# Nanobody mutations against Kelch-like protein 5

The target is Kelch-like protein 5 from an arthropod, possibly a single domain of it.

Target sequence: MSKRRDGVGVGVVNGCLYALGGNDSSASNPNFSRFDCVERYDPKTDTWTMVAPMSVPRSEVGVCVLGDRLMAVGGYDGQQCLTLVEAYDPHLNEWEPVAPLKTGRAGLCVAVVKNLTQ

Starting nanobody, numbered sequentially rather than by an antibody scheme: QVQLQESGGGLVQAGGSLRLSCAASAALSDFDVVGWYRQAPGKERAAAAAATLSGNTAAADSVKGRFTISRDNAKNTVYLQMNSLKPEDTAVYYCAAFDLGGGPKTYWGQGTQVTVSS

Computed backbone of the complex, before any changes:
Amino acid sequence: MSKRRDGVGVGVVNGCLYALGGNDSSASNPNFSRFDCVERYDPKTDTWTMVAPMSVPRSEVGVCVLGDRLMAVGGYDGQQCLTLVEAYDPHLNEWEPVAPLKTGRAGLCVAVVKNLTQ
Amino acid sequence: QVQLQESGGGLVQAGGSLRLSCAASAALSDFDVVGWYRQAPGKERAAAAAATLSGNTAAADSVKGRFTISRDNAKNTVYLQMNSLKPEDTAVYYCAAFDLGGGPKTYWGQGTQVTVSS
């Protein structure tokens, strides 16, 4: 069976779809079942490409776009909801940390992300 | 083999609304991400909106606040509600579904034409 990426985050930047993180709920060791990987889908070429990963594996990561940067907000690492916020620059293919959340969030990050990006 | 069938396209005046439907031949829960692409005349295909199994959504900046993606798992159908339509939204709209398991797989619809007159 193919493994599912449960709780994957999604964002759209410059016409491409990004899929961030997630959790393989079928993994035998839940401490190592979350992904840090980020994949970009380019509809012009119908290709998926692995791009730079986030700094930590996480599921239910909130995603928003600010300018041309993709924001990865919070999420769940298997033990707690995270405060980590990172920004991805597609031109540099690099992540950098930005100001963290005051309270850890996962699963509800869409509403929090709107407040953060205003 | 998974089949996706779009419907609901047509001619609409600027400022109007239209709701696209995409019926899937497999359960929507089989896909990590579902989404809508569009290809305007003389332009390259681009992602417009996407939704995850957990209900997180993303939209291109050009349609943010005007287009809303949703899903009805009981009917195996993905929707795109398009409000405040502009002539620039004129395009062929494609439904897509993504299985992000061991190697990402993409399933496509045939497309439905949306024409927005001024």

Every structure and effect described here comes from computational prediction of the interface, not from measurement.

## T52S

T52S, in the binder's CDR2, leaves computed binding about level with the starting design, which remains the reference. Threonine rests against target V8 and V10. Serine loses the V10 contact but hydrogen bonds to the V8 backbone, plausibly an even trade.

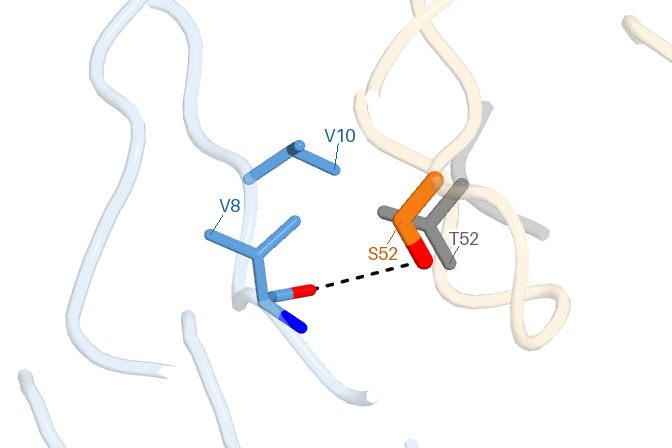
T52S beside target V8 and V10, with the old side chain gray, the new one orange and target residues blue. In every panel, a dashed line is a polar contact in that particular model; the text goes by what most predictions agree on, which may be fewer bonds.

## S29Q

In CDR1, S29Q is computed to be neutral and is not kept. The serine makes a backbone hydrogen bond with target R4, whereas glutamine finds no lasting partner, so that bond seems to contribute little.

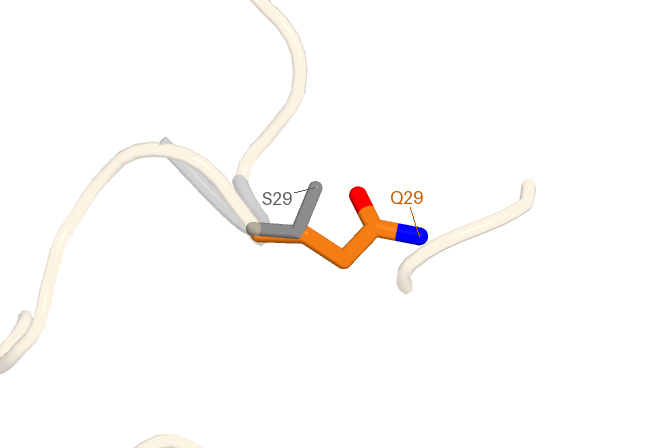
S29Q, with no target residue near enough to draw.

## T106V

Computed binding goes down with T106V in CDR3, so threonine stays. Valine is nearly the same shape and still lies against target Y41, but it lacks the hydroxyl and loses the hydrogen bond to target W48. That is the likely cost.

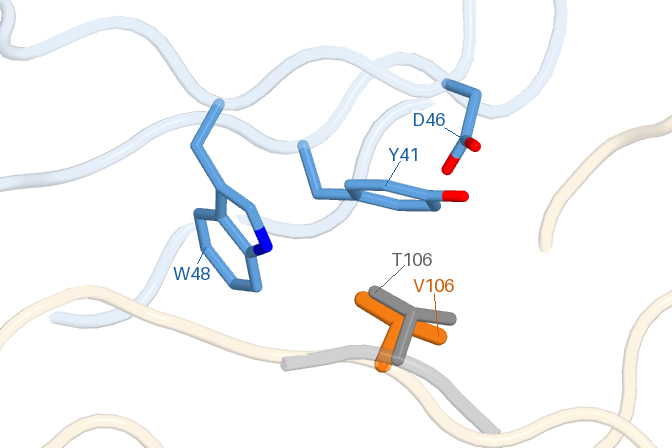
T106V with target Y41, D46 and W48.

## N56S and D99Q

N56S in CDR2 with D99Q in CDR3 is computed to be favorable, and this variant becomes the reference. Both positions are peripheral. N56 grazes target V8, V10 and V61, and serine grazes only V10; D99 brushes target S2, and glutamine has no steady partner.

Elsewhere, binder L53 leaves target R4, while binder D32 loses its hydrogen bond to the target R5 backbone and sits near the like charge of target D6. These contacts do not explain the gain, and neither mutation can be credited alone.

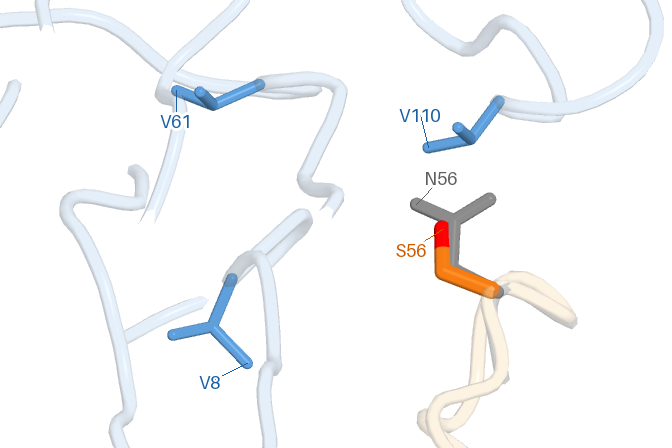
N56S with target V8, V61 and V110.

## A58S

A58S in CDR2 makes no appreciable difference to computed binding, and alanine is retained. Serine keeps the packing against target V10 and G11 and adds a hydrogen bond to the target V12 backbone. The bond may only repay the cost of taking a hydroxyl out of water.

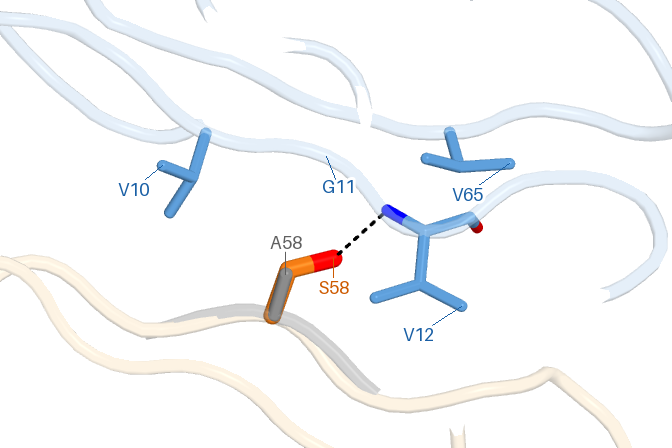
A58S among target V10, G11, V12 and V65.

## F98I and P104I

Together, the CDR3 mutations F98I and P104I are computed to be neutral, leaving the reference unchanged. The F98 ring spans target L17, Y41 and W48, while isoleucine reaches only W48. At 104, isoleucine keeps proline's contact with W48 and adds target E39. Binder L100 also picks up target A19, so gains along the loop may offset the missing ring.

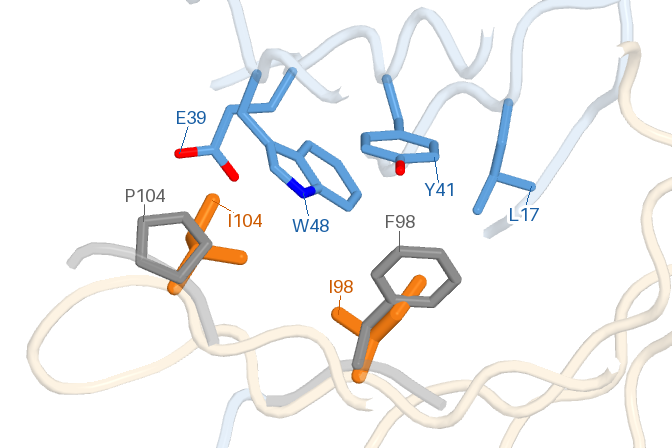
F98I and P104I with target L17, E39, Y41 and W48.

## L53F and G102R

With L53F in CDR2 and G102R in CDR3, computed binding holds steady, and neither is carried forward. L53 lies against target K3 in the reference, and G102 skims target R4. Neither larger replacement settles on the target, so the added bulk appears to go unused.

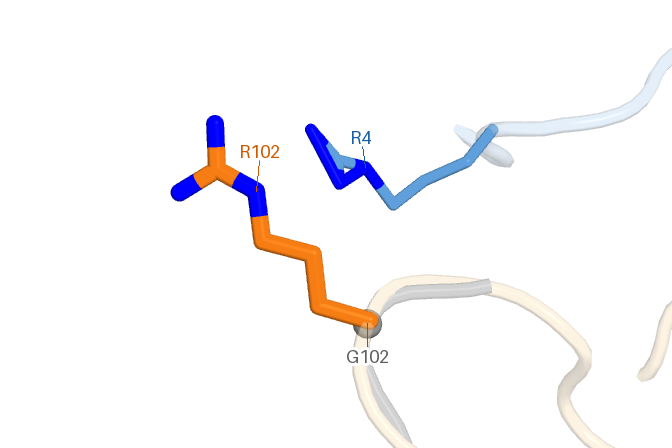
G102R near target R4.

## T52I and A58I

Computed binding goes down sharply when T52I and A58I are combined in CDR2, and the pair is dropped. In the reference, T52 meets target V8 and V10, and A58 meets V10 and G11. The variant cannot be placed reliably, so its contacts are unknown. Crowding against this stretch of the target is a reasonable guess, though either isoleucine or both could be responsible.

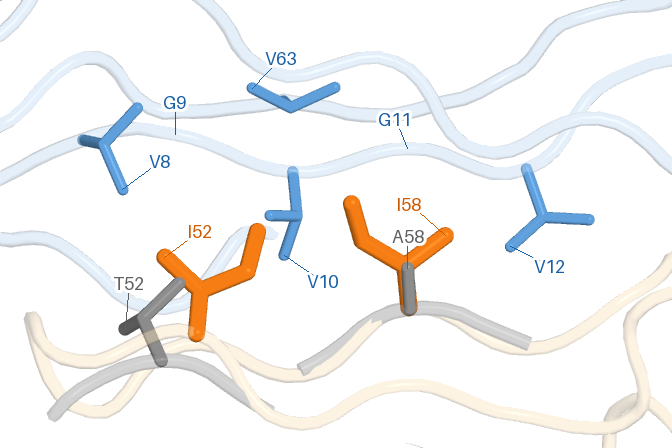
T52I and A58I laid onto the reference pose, with target V8, G9, V10, G11, V12 and V63.

## S56D and F98L

Pairing S56D in CDR2 with F98L in CDR3 is computed to be unfavorable, and the reference stands. Aspartate gives up serine's faint contact with target V10, and binder T52 loses target V8. Leucine holds target Y41 and W48 but misses L17. A charge near a hydrophobic patch could be costly, as could the thinner packing; this variant does not separate them.

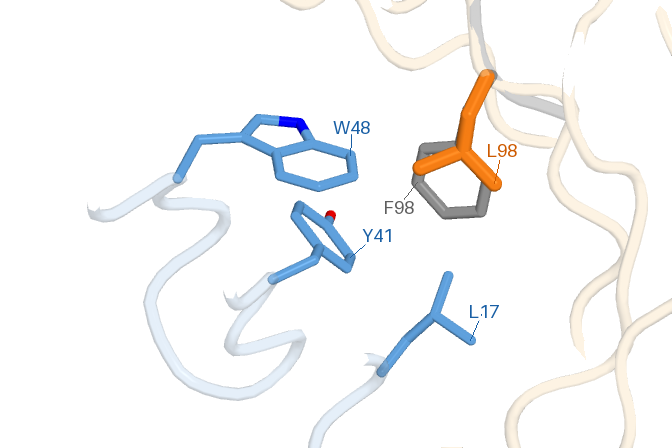
F98L with target L17, Y41 and W48.

## L53R and F98L

When F98L is paired with L53R in CDR2, computed binding goes up, and both enter the reference. Position 53 exchanges its contact with target K3 for a salt bridge to target D6, and lies against target R4 despite their shared charge. Binder D32 moves clear of D6 and regains its hydrogen bond to the target R5 backbone.

L98 keeps only target W48 of the ring's former partners. Since F98L also appears in the preceding, unfavorable pair, the salt bridge is an appealing explanation, but L53R is not tested alone.

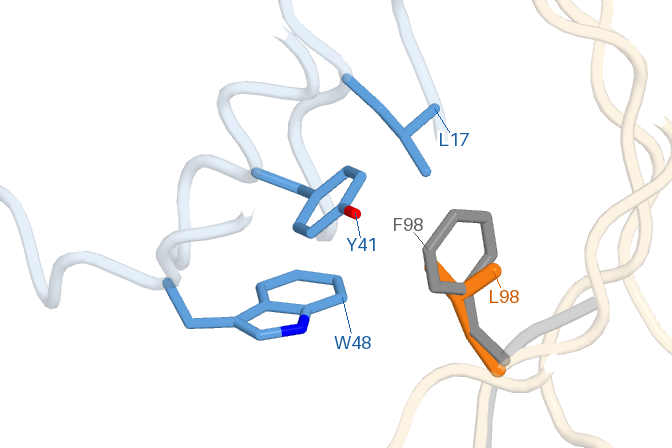
F98L beside target L17, Y41 and W48.

## P104H

On its own, P104H in CDR3 is computed to be favorable and joins the reference. Histidine preserves proline's packing against target W48, and also lies against target E39 and hydrogen bonds to it. A polar ring suits a site where an indole neighbors a carboxylate. Isoleucine reaches the same residues in the neutral pair with F98I but cannot make that bond, which suggests the bond matters. The gain comes even though binder T106 loses its hydrogen bond to W48.

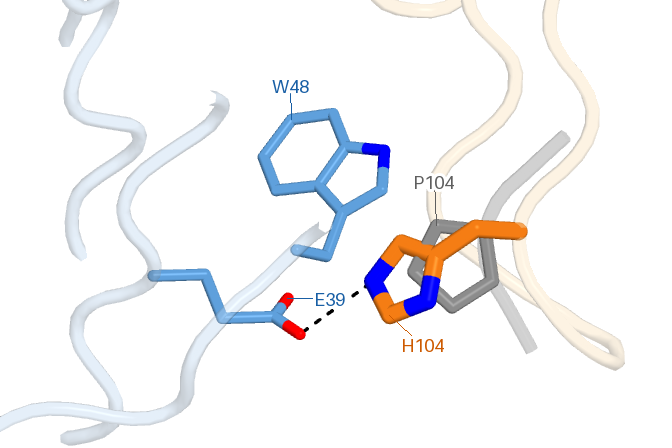
P104H with target E39 and W48.

## L98N

Computed binding is essentially unchanged by L98N in CDR3, so leucine stays. Asparagine touches target W48 as leucine does, and binder framework W108 gains a hydrogen bond to target Y41. In this background, position 98 apparently need not be hydrophobic.

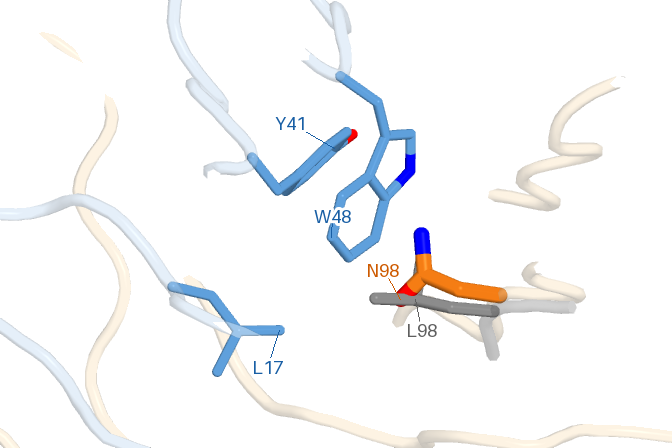
L98N with target L17, Y41 and W48.

## A58G

Trimming CDR2 with A58G is computed to be neutral, and the reference keeps alanine. Without the methyl group, packing against target V10 and G11 fades to glancing contact with V10 and V12. Being small may matter more here than the packing itself.

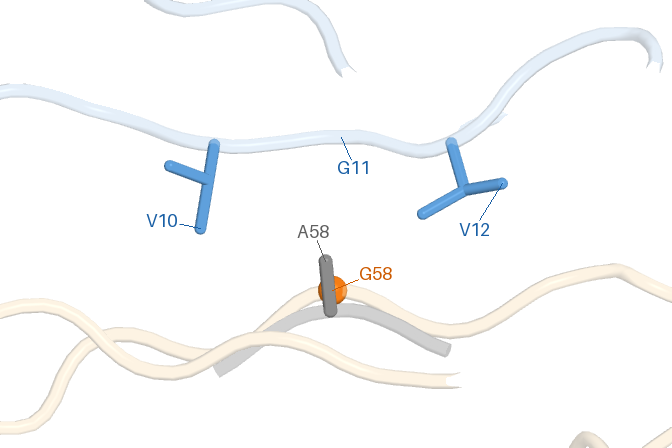
A58G alongside target V10, G11 and V12.

## T52S and L100I

T52S in CDR2 plus L100I in CDR3 leaves computed binding about where it is, and neither is adopted. Serine again hydrogen bonds to the target V8 backbone, replacing threonine's packing against V8 and V10. Isoleucine retains target R5 and W48 but loses V8. New hydrogen bonds, from binder S56 to the target V10 backbone and from binder T106 to target D46, may compensate.

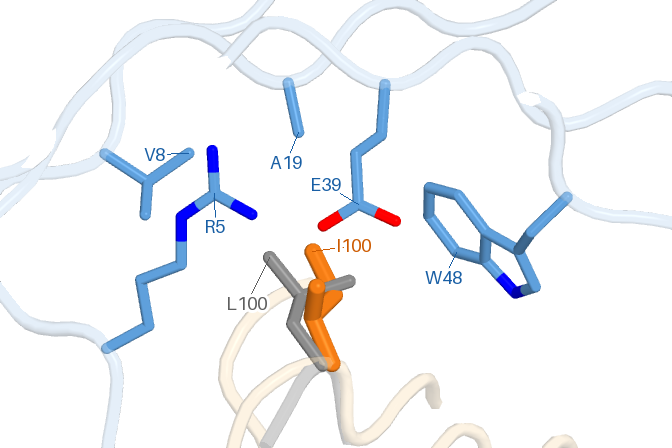
L100I among target R5, V8, A19, E39 and W48.

## T52V and R53H

The CDR2 pair T52V and R53H is computed to be unfavorable and is set aside. Valine keeps target V10 but loses V8. Histidine, shorter than arginine and mostly uncharged, makes no stable contact, so the salt bridge to target D6 disappears. This fits a useful role for the bridge, although the valine may share the blame.

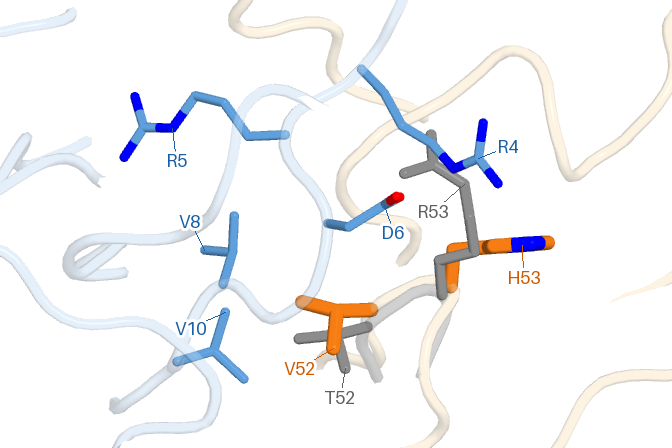
T52V and R53H with target R4, R5, D6, V8 and V10.

## V33I and S54D

No clear shift in computed binding follows V33I in CDR1 with S54D in CDR2, and the reference is retained. Isoleucine adds target L17 to valine's contact with V10. S54 only brushes target G7 and E60, whereas aspartate hydrogen bonds to the G7 backbone but brings its charge near target D6. That repulsion, and binder T52 slipping off target V8, may cancel the gains.

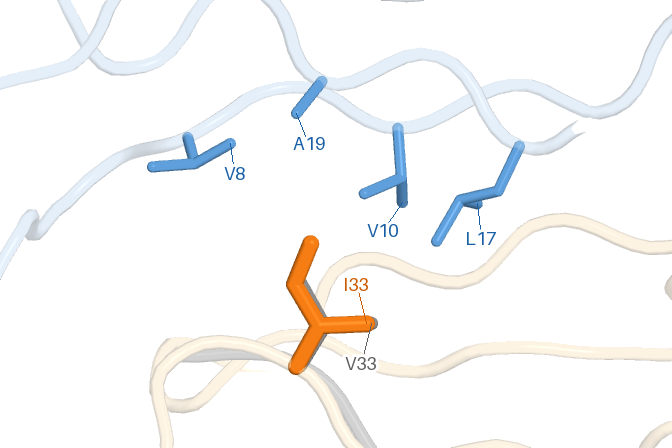
V33I with target V8, V10, L17 and A19.

## A58P

With A58P in CDR2, computed binding goes down, and the mutation is discarded. Proline covers target V10 and G11 as alanine does, but binder V33 loses V10 and binder T52 loses target V8. Since serine and glycine are tolerated here, the rigid ring probably disturbs how the neighboring residues sit.

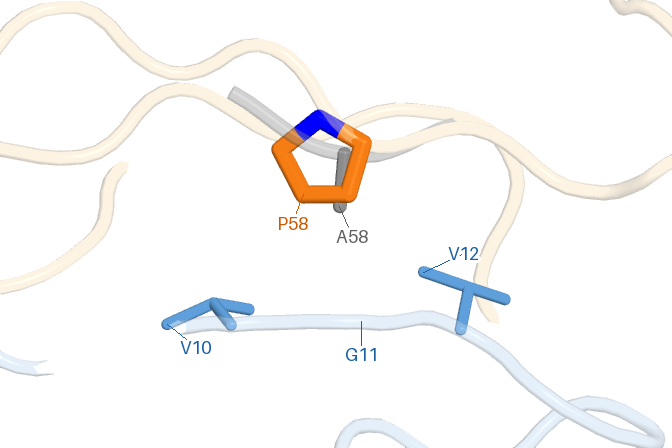
A58P against target V10, G11 and V12.

## The resulting design and what the target wants

The best design carries L53R, N56S, F98L, D99Q and P104H. Its computed binding is far above that of the start, and its interface is predicted with confidence.

Final sequence: QVQLQESGGGLVQAGGSLRLSCAASAALSDFDVVGWYRQAPGKERAAAAAATRSGSTAAADSVKGRFTISRDNAKNTVYLQMNSLKPEDTAVYYCAALQLGGGHKTYWGQGTQVTVSS

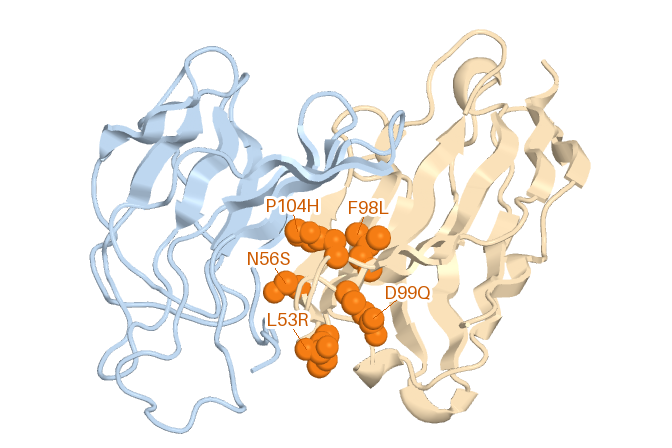
The whole complex, with the target pale blue, the binder pale orange and the side chains that differ from the start as orange spheres.

The predictions favor a binder that covers two hydrophobic patches and meets the acidic residues beside them. At target V8, V10 and G11, they favor compact side chains: valine at binder position 33, threonine or serine at 52, and alanine, serine or glycine at 58. Arginine at 53 reaches target D6. Around target W48, they favor an aliphatic residue at binder position 100 and histidine at 104, which also bonds to target E39, while position 98 is more forgiving.

The binder's framework contributes too, though no variant tests it. Y37 and W108 meet target Y41, Y37 and R45 meet target P43, E44 pairs with target K44, and A47 contacts target V12 and G15.

The predictions argue against proline at binder position 58, against isoleucines at 52 and 58 together, and against valine at 106, at least in the starting background. They also disfavor T52V with R53H, and S56D with F98L. An extra hydrogen bond from CDR2 to the target backbone is not enough to raise computed binding in any of these variants.